# Reading the interface of a minibinder against HPr

The starting design is a 69-residue minibinder that rests its first and third helices against the bacterial phosphocarrier protein HPr.

Target: MYSKNVTITNPTGLHARPASQFVQTAAKFASEILLVKNGNEINAKSIMGVMAGGLSQGTEIEIRANGADEQEAVDTLAALIENGFGE

Starting binder: SKEERDARLARTMMEVFDIAMDNLEAAGVKVGKKRGRLKRAFRRAVRRVKSEEKAVKILKKIVDDLIRQ

Along binder helix 1, T12 meets target A16 and R17, V16 meets target A16 and M51, and I19 lies against target S20, Q24 and I47. Binder N23 hydrogen-bonds to the target backbone at K45 and I47, while binder R8 sits near the like charge of target R17.

On binder helix 3, E52 rests against target H15 and A16, hydrogen-bonding to the histidine and to the alanine's backbone. Binder V56 contacts target M51, and binder L59 and K60 contact target M48.

All structures and outcomes here are computed predictions, with no binding measured. Each step is compared with the reference, the best design up to that point.

## Step 1: N23E

Problem: Does N23E reduce the binder's predicted hold on the target?

Solution: No, the predicted hold becomes firmer, and this variant becomes the reference. On helix 1, glutamate keeps the hydrogen bond to the target's I47 backbone, gives up the one to K45, and settles against S46 and I47. Binder K60 loses contact with target M48. The added packing may outweigh these losses.

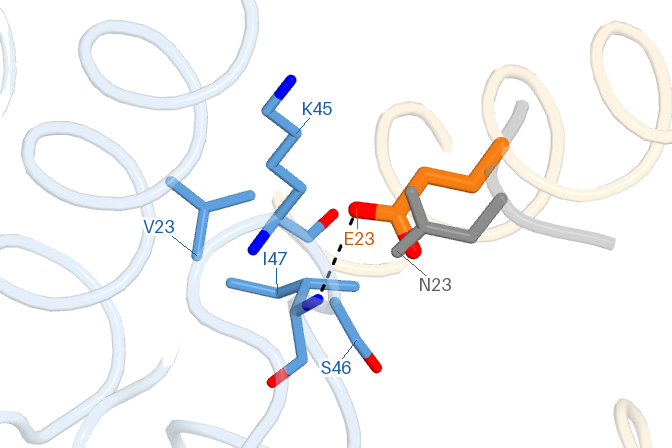
N23E is shown with the old side chain gray, the new one orange, and target V23, K45, S46 and I47 blue. Throughout, dashed lines are the polar contacts of just the one model drawn; a bond that most other predictions lack is treated as absent in the text.

## Step 2: E15T

Problem: If the binder carried E15T, would its modelled binding get stronger?

Solution: Yes, modelled binding strengthens, and E15T joins the reference. Either side chain at this helix 1 position only grazes target S20 and Q24, though binder K60 regains target M48. Removing a charge from the interface rim may help, but the local contacts offer no clear explanation.

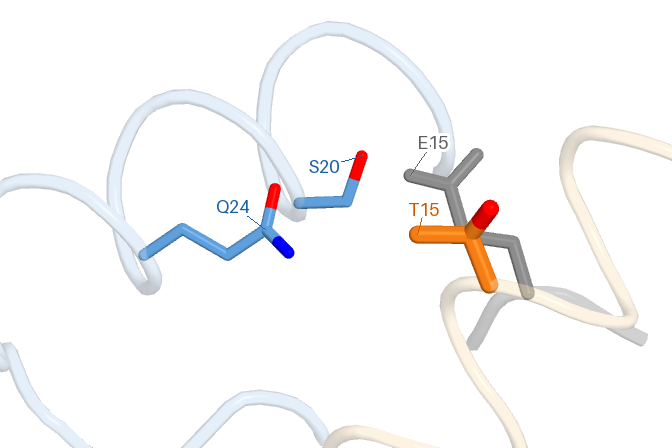
E15T is shown beside target S20 and Q24.

## Step 3: E52F

Problem: Does E52F weaken or strengthen the predicted association?

Solution: It greatly weakens the predicted association, so the reference stands. Phenylalanine on helix 3 cannot reproduce glutamate's hydrogen bonds to target H15 and the A16 backbone. That loss may be why the variant cannot be placed reliably on the target.

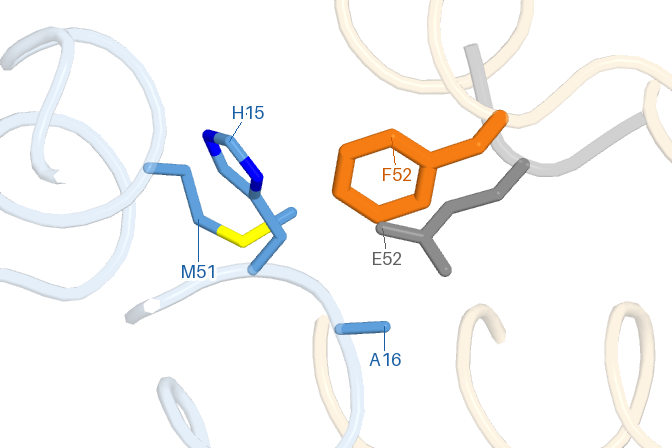
E52F is shown with target H15, A16 and M51.

## Step 4: E52Y

Problem: Is E52Y expected to loosen the binder's hold?

Solution: Yes, the expected hold is much looser, and E52 stays. Tyrosine still lies against target H15 and A16 but makes neither hydrogen bond. Filling this space seems insufficient without a suitably placed acceptor.

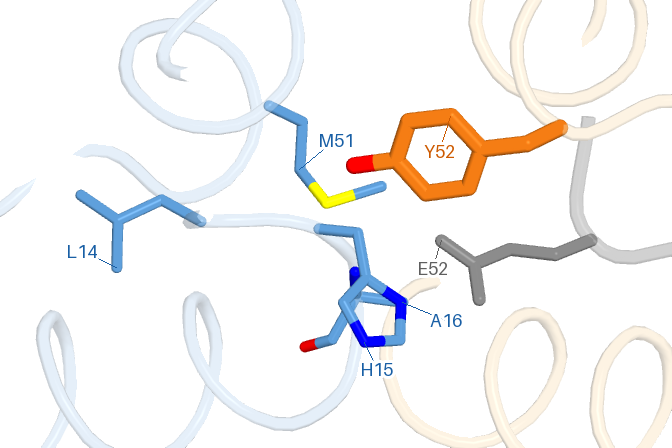
E52Y is shown with target L14, H15, A16 and M51.

## Step 5: R5E+E23N+A27K

Problem: With R5E+E23N+A27K, would computed binding get stronger?

Solution: Yes, computed binding strengthens, and all three helix 1 edits enter the reference. The restored N23 again hydrogen-bonds to the target backbone at K45 and I47, giving up glutamate's packing against S46 and I47. Binder positions 5 and 27 make no lasting target contact before or after, so they might act through overall charge or helix stability.

No single edit can take the credit. In particular, this does not show that asparagine beats glutamate at position 23, since step 1 favors glutamate when that position changes alone.

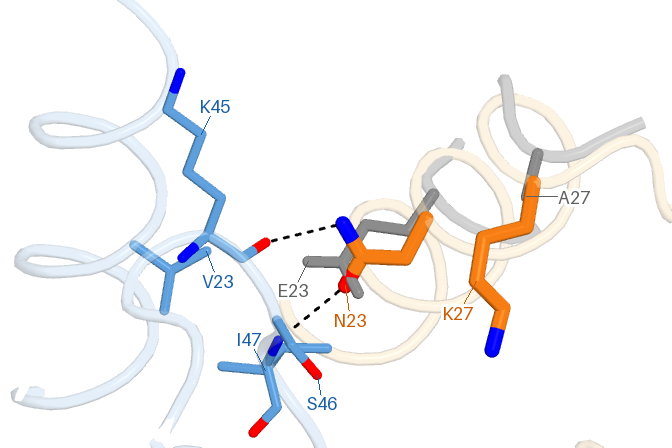
E23N and A27K are shown with target V23, K45, S46 and I47.

## Step 6: E52V

Problem: Does E52V weaken or strengthen the modelled association?

Solution: It sharply weakens the modelled association and is dropped. In the current reference, E52 contacts target H15 and A16 and hydrogen-bonds to the A16 backbone. Valine's short, nonpolar side chain cannot supply that bond, a plausible reason why no dependable arrangement of the complex emerges.

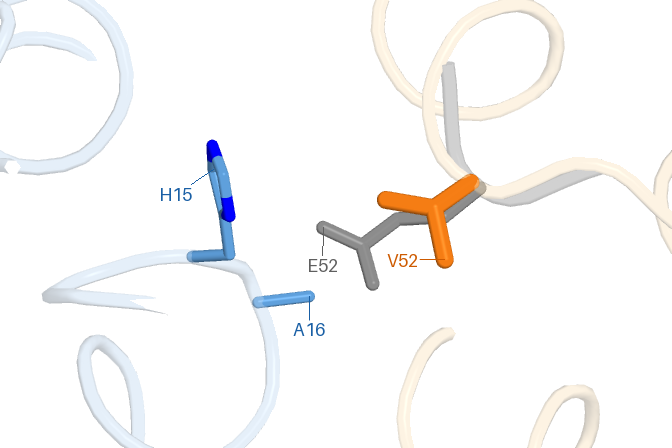
E52V is overlaid on the earlier design's pose, beside target H15 and A16.

## Step 7: I19V

Problem: Does I19V reduce the predicted hold?

Solution: Yes, the predicted hold is reduced, so I19 remains. Valine, one carbon smaller, keeps contact from helix 1 with target Q24 and I47 but trades S20 for V23. Isoleucine probably fills this patch more completely.

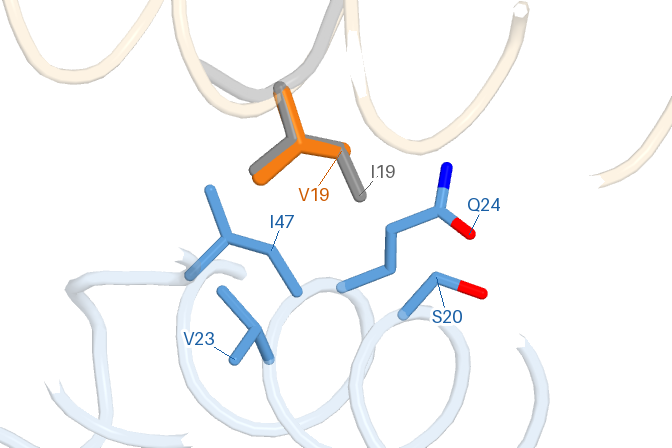
I19V is shown with target S20, V23, Q24 and I47.

## Step 8: A20K

Problem: If the binder carried A20K, would stronger binding be expected?

Solution: No, far weaker binding is expected, and the reference is unchanged. Binder A20, on helix 1, only brushes target I47, and the lysine variant has no trustworthy placement. A long, charged side chain may be hard to accommodate beside this nonpolar part of the target.

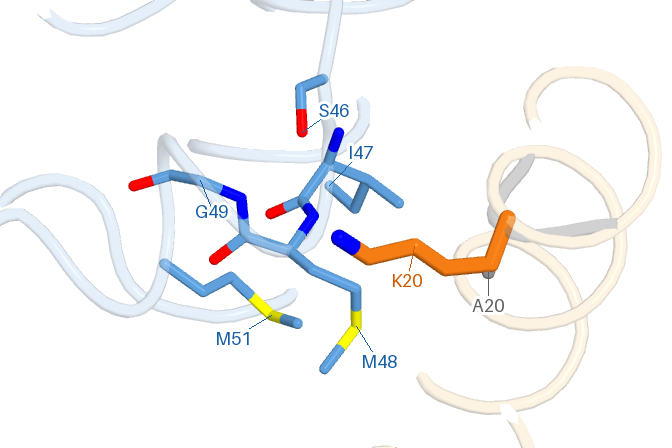
A20K is overlaid on the earlier design's pose, with target S46, I47, M48, G49 and M51.

## Step 9: T12I+I19V+E52S

Problem: Does T12I+I19V+E52S weaken or strengthen the computed association?

Solution: It weakens the computed association, and none of the edits is kept. The binder adopts a different pose. Its position 12 leaves target A16 and R17 for E72, D75 and T76. Its position 19 leaves target S20, Q24 and I47 for Q21, L80 and F85, with a backbone hydrogen bond to Q21. Its position 52 leaves target H15 and A16 and merely skims A79 and E82.

I19V is unfavorable alone, and losing E52 plausibly contributes, but the effect of T12I cannot be separated out.

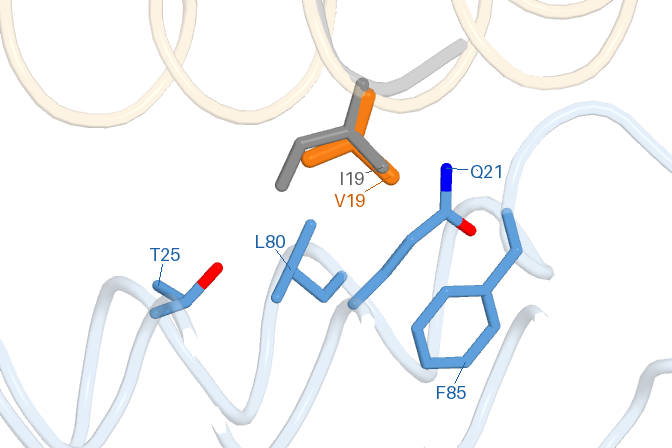
I19V is shown with the old binder overlaid on the new pose, near target Q21, T25, L80 and F85.

## Step 10: K57Q

Problem: Does K57Q loosen the modelled hold?

Solution: No, the modelled hold is about the same, and the reference keeps K57. Neither side chain at this helix 3 position maintains contact with the target, which probably explains the tolerance.

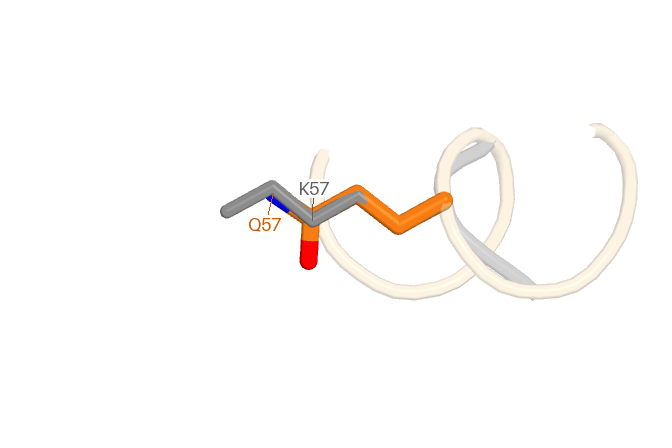
K57Q is shown with no target residue close enough to draw.

## Step 11: A20E

Problem: Would A20E make predicted binding stronger?

Solution: No, predicted binding becomes much weaker, and A20 stays. Where alanine lightly touches target I47, glutamate reaches M48. Binder N23 loses its hydrogen bonds to the target's K45 and I47 backbone, and binder V16 shifts from target A16 to I47. The larger side chain seems to gain its contact by pushing helix 1 out of position.

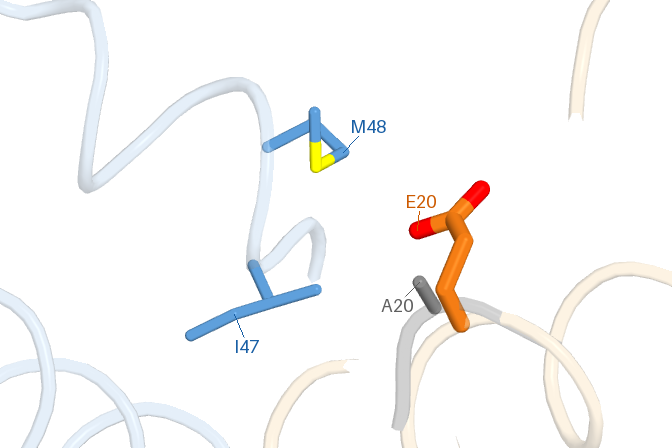
A20E is shown beside target I47 and M48.

## Step 12: I19G

Problem: Is I19G expected to weaken or strengthen the association?

Solution: It is expected to weaken it severely, and the reference stands. Glycine removes the side chain that meets target S20, Q24 and I47, and the binder's placement becomes uncertain. Together with I19V, this suggests that nonpolar bulk matters here. Glycine may also destabilize helix 1.

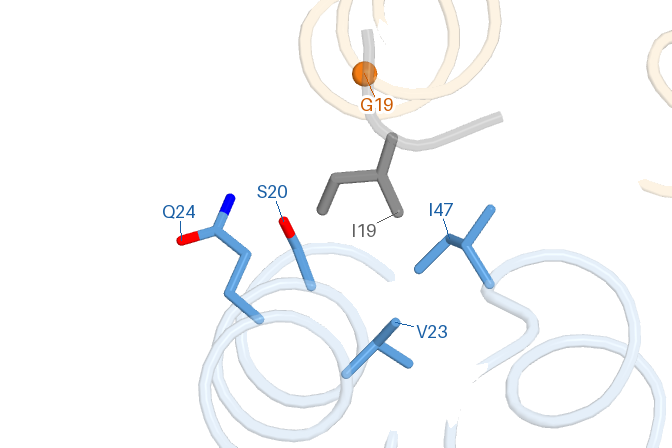
I19G is shown with target S20, V23, Q24 and I47.

## Step 13: A20L

Problem: Does A20L reduce the computed hold?

Solution: Yes, the computed hold falls steeply, and the edit is discarded. Alanine sits just within reach of target I47, whereas leucine yields no reliable docking arrangement. Positive, negative and nonpolar replacements all fare badly here, so size is the likeliest shared problem.

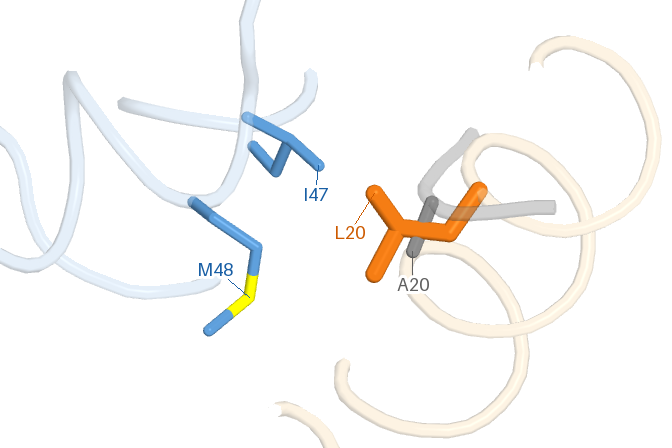
A20L is shown beside target I47 and M48.

## Step 14: M13R

Problem: If the binder carried M13R, would modelled binding get stronger?

Solution: No, modelled binding is far weaker, so M13 is retained. This helix 1 methionine has only a glancing contact with target A16, too little to explain the drop, and the arginine variant has no well-defined placement. Methionine may support the binder's own fold, or arginine may be repelled by target R17.

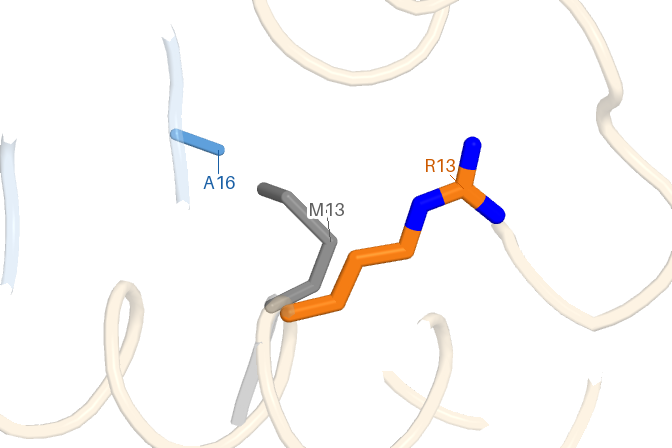
M13R is overlaid on the earlier design's pose, beside target A16.

## Step 15: E52N

Problem: Does E52N weaken or strengthen the predicted association?

Solution: It greatly weakens the predicted association and is not kept. The binder changes pose, and its residue 52 leaves target H15 and A16 to hydrogen-bond with D75. Asparagine is polar but shorter and uncharged, suggesting that the original site needs glutamate's reach, its charge, or both.

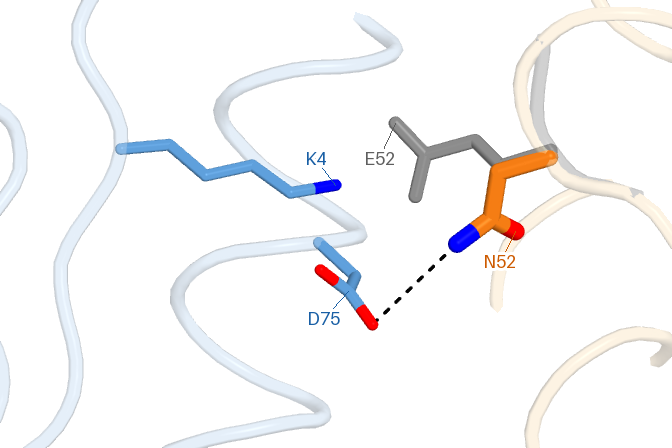
E52N is shown with the old binder overlaid on the new pose, near target K4 and D75.

## Step 16: A20E+N23L+E52Y

Problem: Is A20E+N23L+E52Y expected to reduce the binder's hold?

Solution: Yes, the expected hold is greatly reduced, and the reference stays. No convincing pose emerges. The edits enlarge the alanine beside target I47 and replace the side chains that bond to the target backbone at A16, K45 and I47. A20E and E52Y are each very unfavorable alone, so the cost of N23L remains unknown.

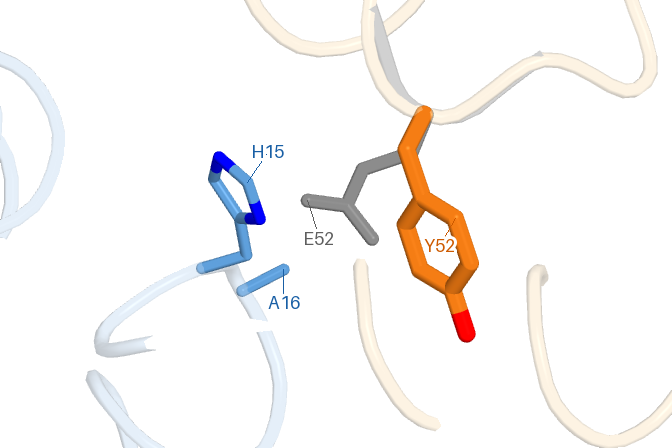
E52Y is overlaid on the earlier design's pose, beside target H15 and A16.

## Step 17: L59V

Problem: Would L59V make computed binding stronger?

Solution: No, computed binding stays about the same, and the reference keeps L59. Like leucine, valine on helix 3 rests against target M48. Binder V63 now meets that methionine too, perhaps making up for the shorter side chain.

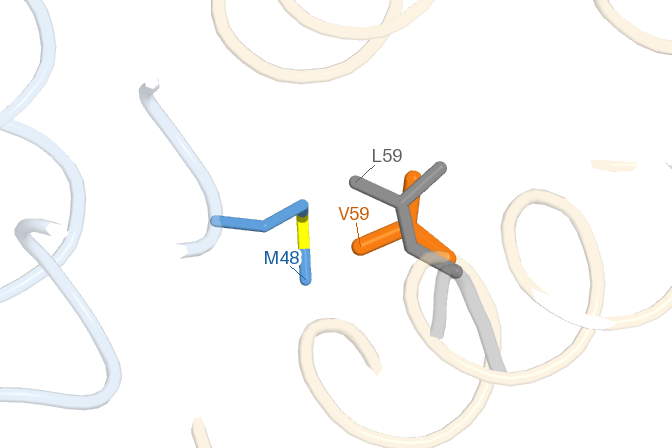
L59V is shown beside target M48.

## The final design: R5E+E15T+A27K

The best design in the series is the reference from step 5, which is predicted to bind far better than the start. Position 23 is back to its starting asparagine.

Final binder: SKEEEDARLARTMMTVFDIAMDNLEAKGVKVGKKRGRLKRAFRRAVRRVKSEEKAVKILKKIVDDLIRQ

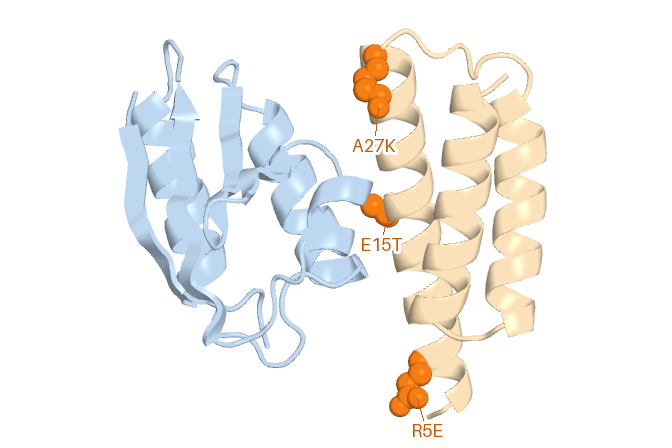
The final complex is shown with the target pale blue, the binder pale orange, and side chains that differ from the start as orange spheres.

## What HPr wants from a binder

The predictions favor a largely nonpolar center flanked by hydrogen bonds to the target backbone. On one side, binder position 52 needs glutamate against target H15 and A16. On the other, position 23 suits a polar side chain, asparagine or glutamate, that reaches the target backbone at I47.

Between them, the favored design places isoleucine at 19 against target S20, Q24 and I47, and valines at 16 and 56 against target M51. Binder T12 covers target A16 and R17, while L59 and K60 meet target M48, with valine serving about equally at 59. The retained edits all lie at or beyond the rim, so positions with little direct contact also deserve attention.

The predictions disfavor aromatic or shorter neutral residues at binder position 52, smaller ones at 19, arginine at 13, and bulky replacements for alanine at 20, where light contact appears to leave little spare room.